Researcher: The target is a GCN5-related N-acetyltransferase from Aquitalea: MTIIIRPANYQDVPALTALTEEMGYPSDSQALSERLTMLLGSPDLHQLWVAEIEGEVAGWLHAFWRPLLESPAAVEIGGLAVGLRWRRRGAGRALVHVAERWARTKGATTVTLRAAIHRDEAPDFYQHQGYQLSPGQKTFRKQLGDTH

The starting design is a 71-residue minibinder: DDDDDDDVNVTFYFDETALVRDADGELKRYRVYGGIEFKLNDDGDVTEPSVVVVVAVDDDGVIVAVYEEVN

Modelled complex:
Amino acid sequence: MTIIIRPANYQDVPALTALTEEMGYPSDSQALSERLTMLLGSPDLHQLWVAEIEGEVAGWLHAFWRPLLESPAAVEIGGLAVGLRWRRRGAGRALVHVAERWARTKGATTVTLRAAIHRDEAPDFYQHQGYQLSPGQKTFRKQLGDTH
Amino acid sequence: DDDDDDDVNVTFYFDETALVRDADGELKRYRVYGGIEFKLNDDGDVTEPSVVVVVAVDDDGVIVAVYEEVN
């Protein structure tokens, strides 16, 4: 069986919408298309790949370049989804490998992610790929008003 | 495919900017695109030599290099 990994494009919007809703995020095809436009418009900062199996889009991965002042720059996996019918066929491993390759081309020495985001991603999947759990961090959030 | 199987065949198509040493020996930024074929094991490591075909294109769309390599 062969998995094809390629950059996402606008023809993928219906499949991306379905996969994103399946992972538990409410999805609106128009809103997703607008977010895709933002990602595709900055390819030096963001990459979005799809995995195809048997001519169908089976999964996607979003990775982004994350420079920091206080530590070396890294690439972060912002999201990964593999359709339920395509699980256990290696699409997730293939997508992660491609993200790691892209990170090397950027000169990053690490790839990071935050696994608490997704129920469809088991910690075992990443640990089997050589990822190590790092110390926990707290997330603080503030809603911003319009004018200030 | 509900088993443990292991290795998967991958074809990765890419289209990116890279530093390429051109025919004059100068290191320049080009658009490069092509495909890589490889096999991954269960740990995510490459287990077979990959086949790489890479095309480098200048700003006018002229092909300035083509590489094909089997590792």

Where do they meet?

Modeller: Binder strand 1 pairs with a target strand through backbone hydrogen bonds to target I3 and I5. Strand 2 lies against the target helix carrying R93, A94, H97 and R101, and binder E16 forms a salt bridge with that R101. Every structure and outcome here is computed, with none measured in a lab.

Researcher: Each candidate mutates the parent, the best binder so far. What do V10L, E16D, I36Q and D43Y do?

Modeller: Predicted binding is greatly reduced, and no reliable pose emerges. In the parent, V10 meets target A94, D43 hydrogen-bonds to target H128, and E16 and I36 engage target R101. Shortening the acid and making position 36 polar may undermine that last contact, but neither is isolated.

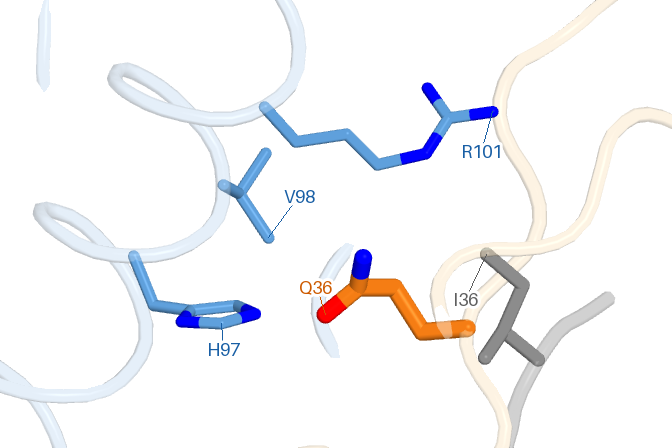
I36Q laid onto the parent's pose near target H97, V98 and R101, with the old side chain gray, the new orange and target residues blue. Throughout, dashed lines are the polar contacts of just the one model drawn; the text counts only contacts that most of the models share.

Researcher: What about V8I with D42A?

Modeller: Predicted binding is unchanged, so the parent stays. On strand 1, residue 8 trades target I3 for G90 and R93. Loop residue A42 gains a backbone hydrogen bond to target H128, while binder L40 leaves target A94. Gains and losses may cancel.

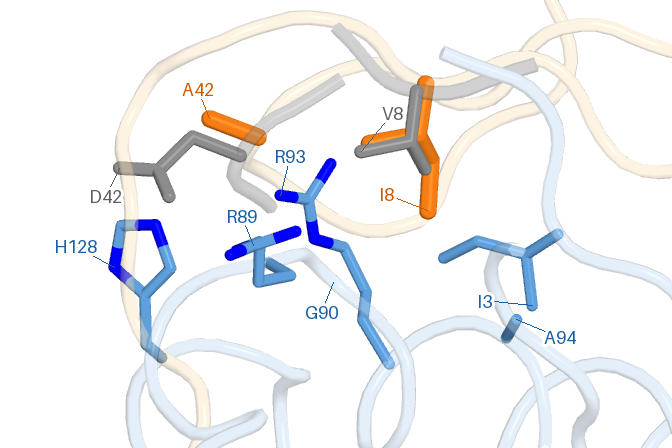
V8I and D42A with target I3, R89, G90, R93, A94 and H128.

Researcher: And V8I, T11I, Y13L and E68R?

Modeller: The prediction comes out level. I8 adds target G90 and R93, I11 adds target T2 and I4, and L13 adds target R6, while R68 has no lasting partner. Binder F12 loses target R101. Touching more of the target need not improve a design.

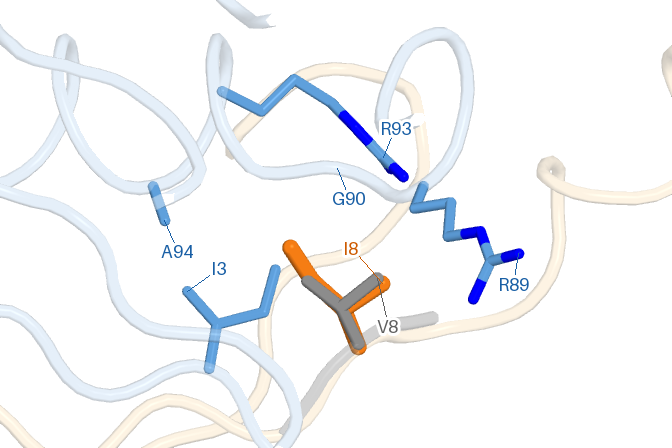
V8I among target I3, R89, G90, R93 and A94.

Researcher: How do N9S and D43A fare?

Modeller: Computed binding goes down. S9 pairs with the backbone of target M1 and I3 but no longer rests against target T2. Alanine drops the hydrogen bond to target H128, and binder D6 loses its bond to target R93. Either mutation could be responsible.

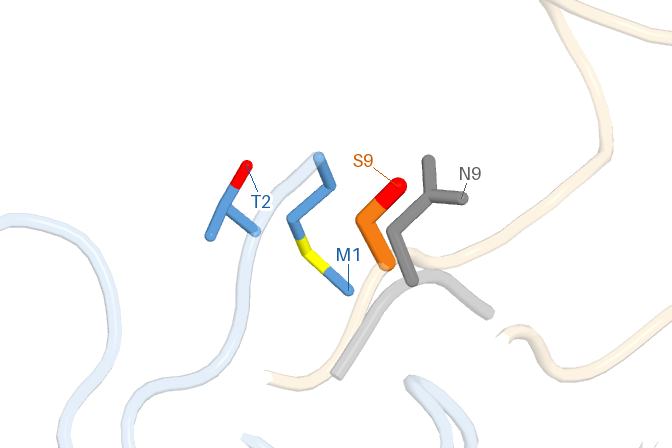
N9S beside target M1 and T2.

Researcher: What of D2Q, V8I, T11W and Y13Q?

Modeller: Predicted binding is about the same. W11 picks up target I4 as Q13 gives it up, and I8 shifts to target G90 and R93. Loop residue 2 hardly participates either way. The strand pairing persists, presumably because it uses backbone atoms.

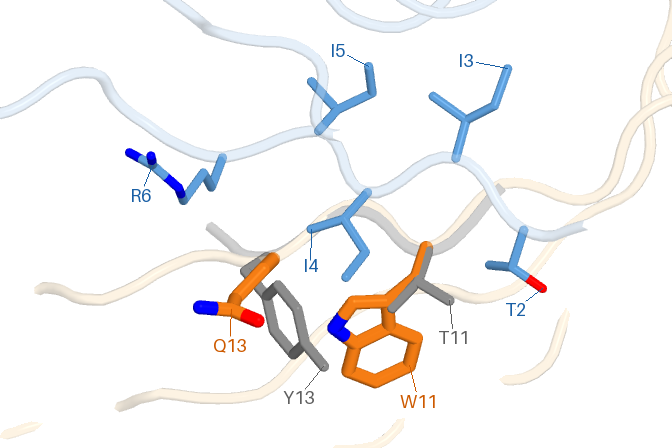
T11W and Y13Q along target residues T2 to R6.

Researcher: And T11I with P49E?

Modeller: This candidate comes out ahead in the prediction and becomes the parent. I11, a branched residue suited to strands, adds contact with target T2. Loop position 49, previously unengaged, forms a salt bridge with target R101, though binder D43 loses target H128. T11I also appeared in a neutral candidate, which hints at a role for E49 without proving it.

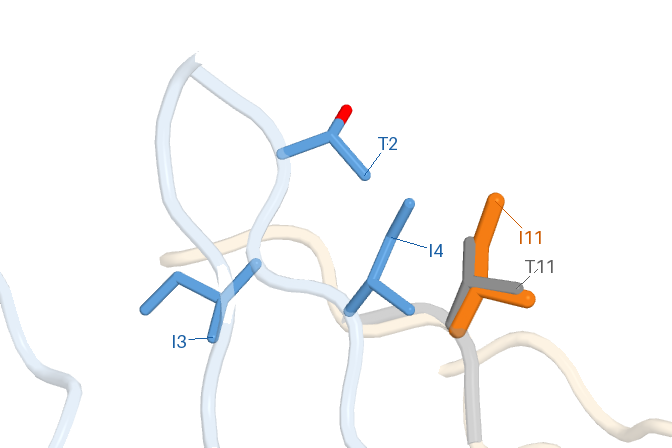
T11I beside target T2, I3 and I4.

Researcher: What happens with D6W, T17H, I36Q and N41Q?

Modeller: A much weaker binder is expected, with no dependable placement. The parent's D6 and T17 only graze the target, whereas I36 lies against target R101 and N41 has a backbone hydrogen bond to target R93. I36Q recurs, making it a suspect.

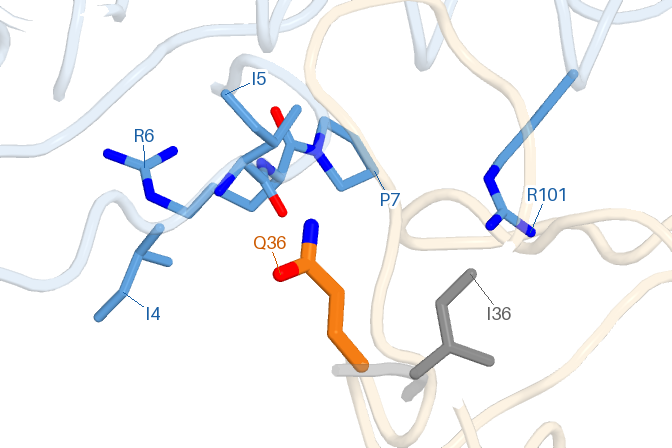
I36Q laid onto the parent's pose, with target I4, I5, R6, P7 and R101.

Researcher: How about T17I and L19Y?

Modeller: Computed binding holds steady, and neither is kept. Far along strand 1, I17 turns a glancing contact with target D44 into a closer one, and Y19 just reaches the same residue. Binder V10 also gains target I5, to no evident benefit.

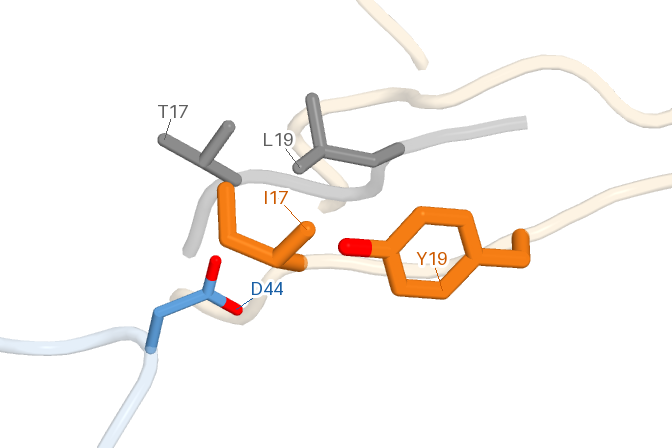
T17I and L19Y near target D44.

Researcher: And F12A, T17I, L19Y and V51L?

Modeller: Predicted binding is improved, and all four carry forward. A12 keeps target I5 but releases target V98, and the pose shifts. I17 now meets target P43 and D44, and binder V8, I11 and F14 gain target M1, I4 and R101 respectively, although contacts with target T2 are lost. L51 makes no steady contact. Since T17I and L19Y alone were neutral, F12A or V51L seems necessary. Perhaps removing the bulky ring lets the strand settle differently.

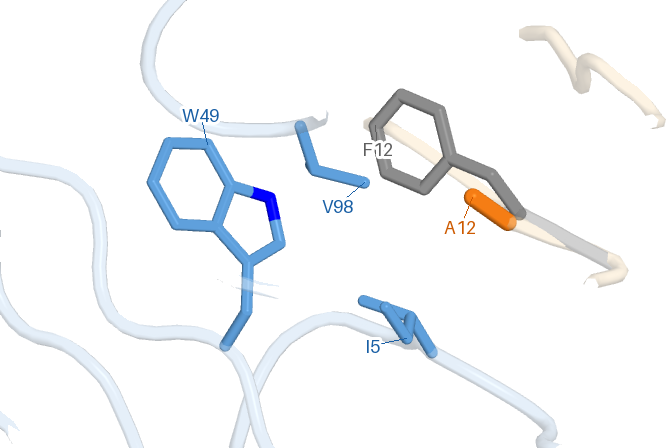
F12A with target I5, W49 and V98.

Researcher: What do N9D, I36L and D42P give?

Modeller: Computed binding drops sharply, and the pose becomes uncertain. In the parent, N9 pairs with target M1 and I3, I36 touches target R101, and D42 is free. Even leucine may be a poor substitute at 36, though proline could also distort the loop.

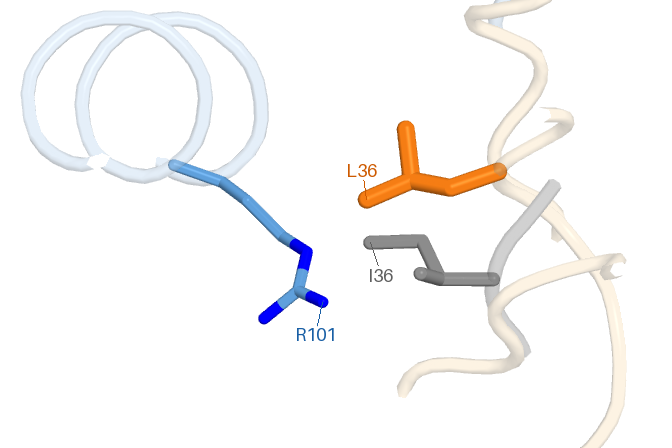
I36L beside target R101.

Researcher: And I11V, E16K, I36T and D43L?

Modeller: This set is computed to be highly unfavorable, with no trustworthy pose. Valine trims the side chain facing target I4, and D43 had no contact to lose. Likelier causes involve target R101: lysine puts a like charge in place of its salt-bridge partner, and threonine offers it less nonpolar surface.

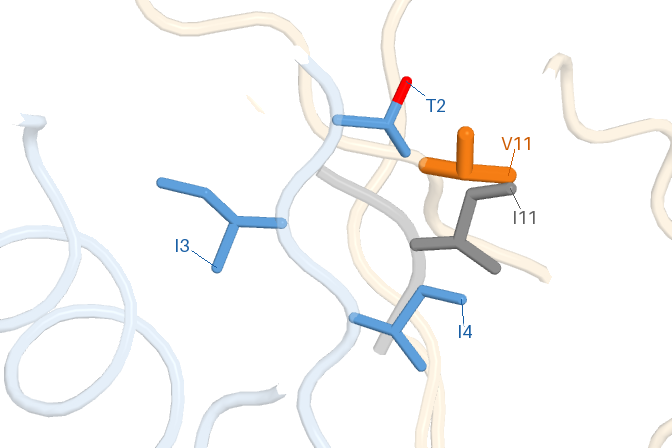
I11V beside target T2, I3 and I4.

Researcher: What about A12L, E16K and Y19I?

Modeller: The candidate falls behind in the prediction. L12 regains target V98, but the pose shifts and binder F14 leaves target R101. K16 loses both the salt bridge and the contact with target W102, and I19 no longer brushes target D44. Bulk at 12 and charge reversal at 16 are both plausible causes.

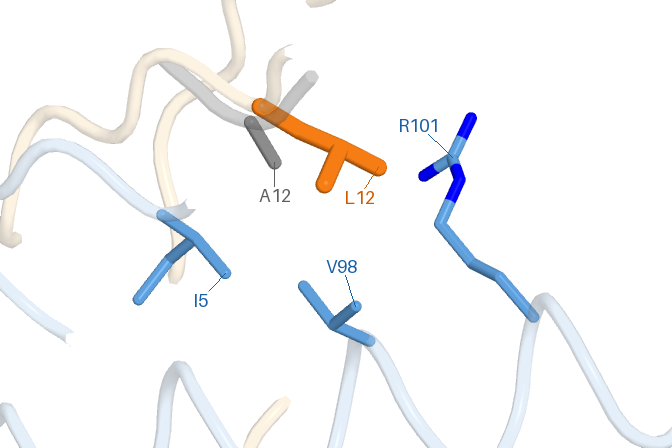
A12L with target I5, V98 and R101.

Researcher: How do A12M, F14Y, D15S and E16Y compare?

Modeller: Predicted binding is reduced. M12 touches target V98 instead of I5, and the pose moves. Positions 14 to 16 all disengage, giving up target R101, W102 and a backbone hydrogen bond to target Q47. Again, a larger residue 12 accompanies losses further along the strand.

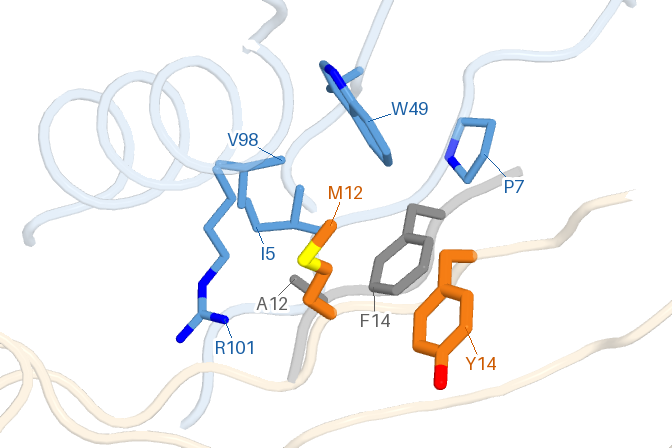
A12M and F14Y with target I5, P7, W49, V98 and R101.

Researcher: And D5L, N9I, E16N and L40V?

Modeller: This is expected to be a far weaker binder, in a different pose. V40 leaves target G90 and R93 to pair with target M1, while I9 loses its strand pairing. N16 lies against target P7, without a salt bridge, and residue 5 remains free. The new contacts probably reflect the wholesale rearrangement.

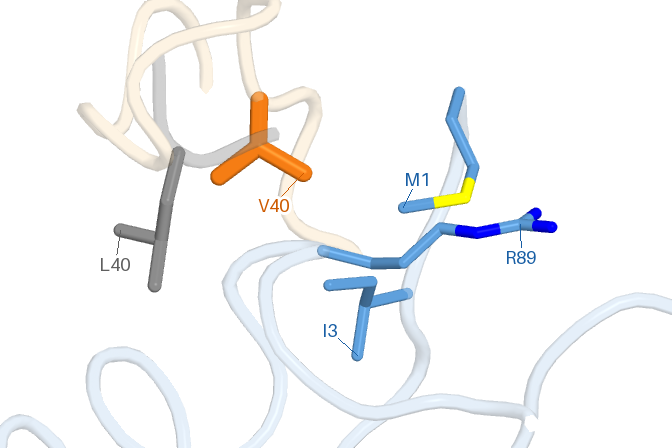
L40V near target M1, I3 and R89, with the old binder laid onto the new pose.

Researcher: What of N9D, A18Q and V53S?

Modeller: Computed binding goes up, giving a new parent. D9 retains the backbone bonds to target M1 and I3, and S53 stays off the interface. On strand 1, the longer Q18 reaches target T105, which alanine did not. That may help, but it is not isolated. N9D is evidently tolerable here.

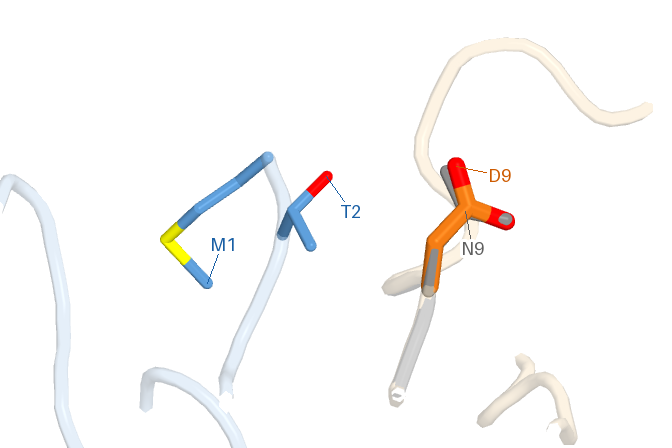
N9D beside target M1 and T2.

Researcher: And D5P, Y33M, S50K and V55I?

Modeller: These are computed to be favorable and are kept. They sit in a loop and strands 2 and 4, and none steadily touches the target before or after, so the contacts don't explain the gain.

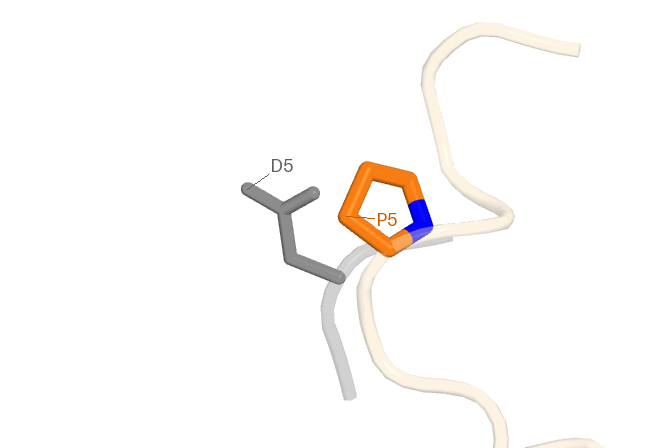
D5P, with no target residue close enough to draw.

Researcher: What do I11L, F14L, E16Q and V46A do?

Modeller: Predicted binding falls steeply. L11 loses target T2, and L14 only skims target R101. Neutral Q16 keeps target W102 but loses the salt bridge. A46, on strand 3, still touches target H97. Binder E49 switches from that histidine to a salt bridge with target R101, apparently without making up the loss.

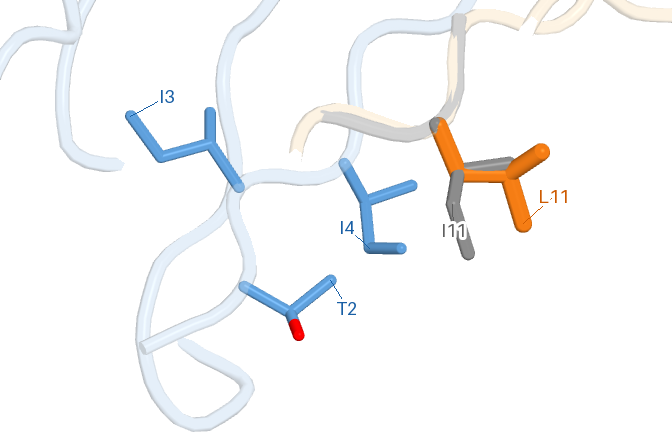
I11L beside target T2, I3 and I4.

Researcher: And I11Y, Y13Q, Y19W and V46A?

Modeller: The candidate comes out far behind in the prediction. Y11 and A46 keep the parent's contacts, but Q13 loses target I4, and W19, lacking tyrosine's hydroxyl, loses the hydrogen bond and contact with target D44. Y13Q appeared earlier in a neutral set, so it may not be the cause. Both V46A candidates take binder E49 off target H97, suggesting an indirect role for valine.

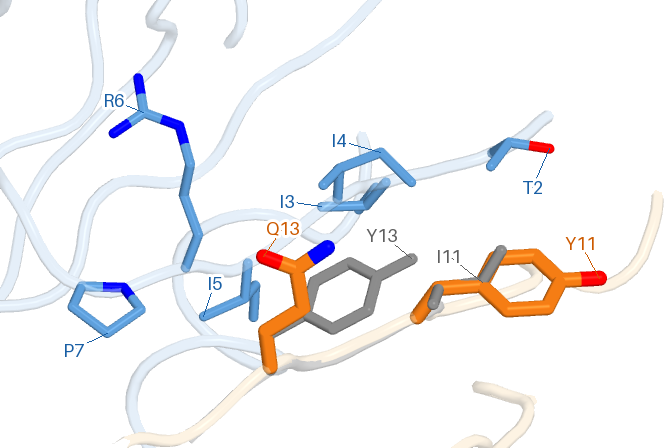
I11Y and Y13Q along target residues T2 to P7.

Researcher: Which design is best overall?

Modeller: The parent that gained D5P, Y33M, S50K and V55I, on top of N9D, T11I, F12A, T17I, A18Q, L19Y, P49E, V51L and V53S. Its predicted binding is far better than the start's, and its interface is confidently modelled: DDDDPDDVDVIAYFDEIQYVRDADGELKRYRVMGGIEFKLNDDGDVTEEKLVSVIAVDDDGVIVAVYEEVN

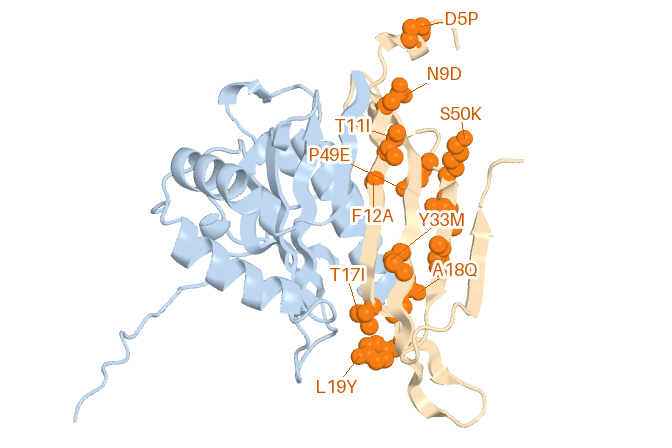
The final complex, with the target pale blue, the binder pale orange and side chains that differ from the start as orange spheres.

Researcher: What does this target want from a binder?

Modeller: The predictions favor a strand whose positions 9, 11 and 13 pair with the backbone of target M1, I3 and I5. Isoleucine at 11 and tyrosine at 13 cover that target strand, with a small alanine between them. Further along, I17 meets target P43 and D44, and Y19 hydrogen-bonds to the latter.

On the helix, they favor surrounding target R101 with glutamate at 16 for its charge, and nonpolar F14 and I36 for its long side chain. Hydrophobic V10, F38, L40 and V46 cover the target from G90 to V98, and E49 hydrogen-bonds to target H97.

They argue against replacing E16 or I36, enlarging A12 or trimming V46. Every candidate doing so falls behind in the prediction, though always alongside other mutations, so each warning is an inference.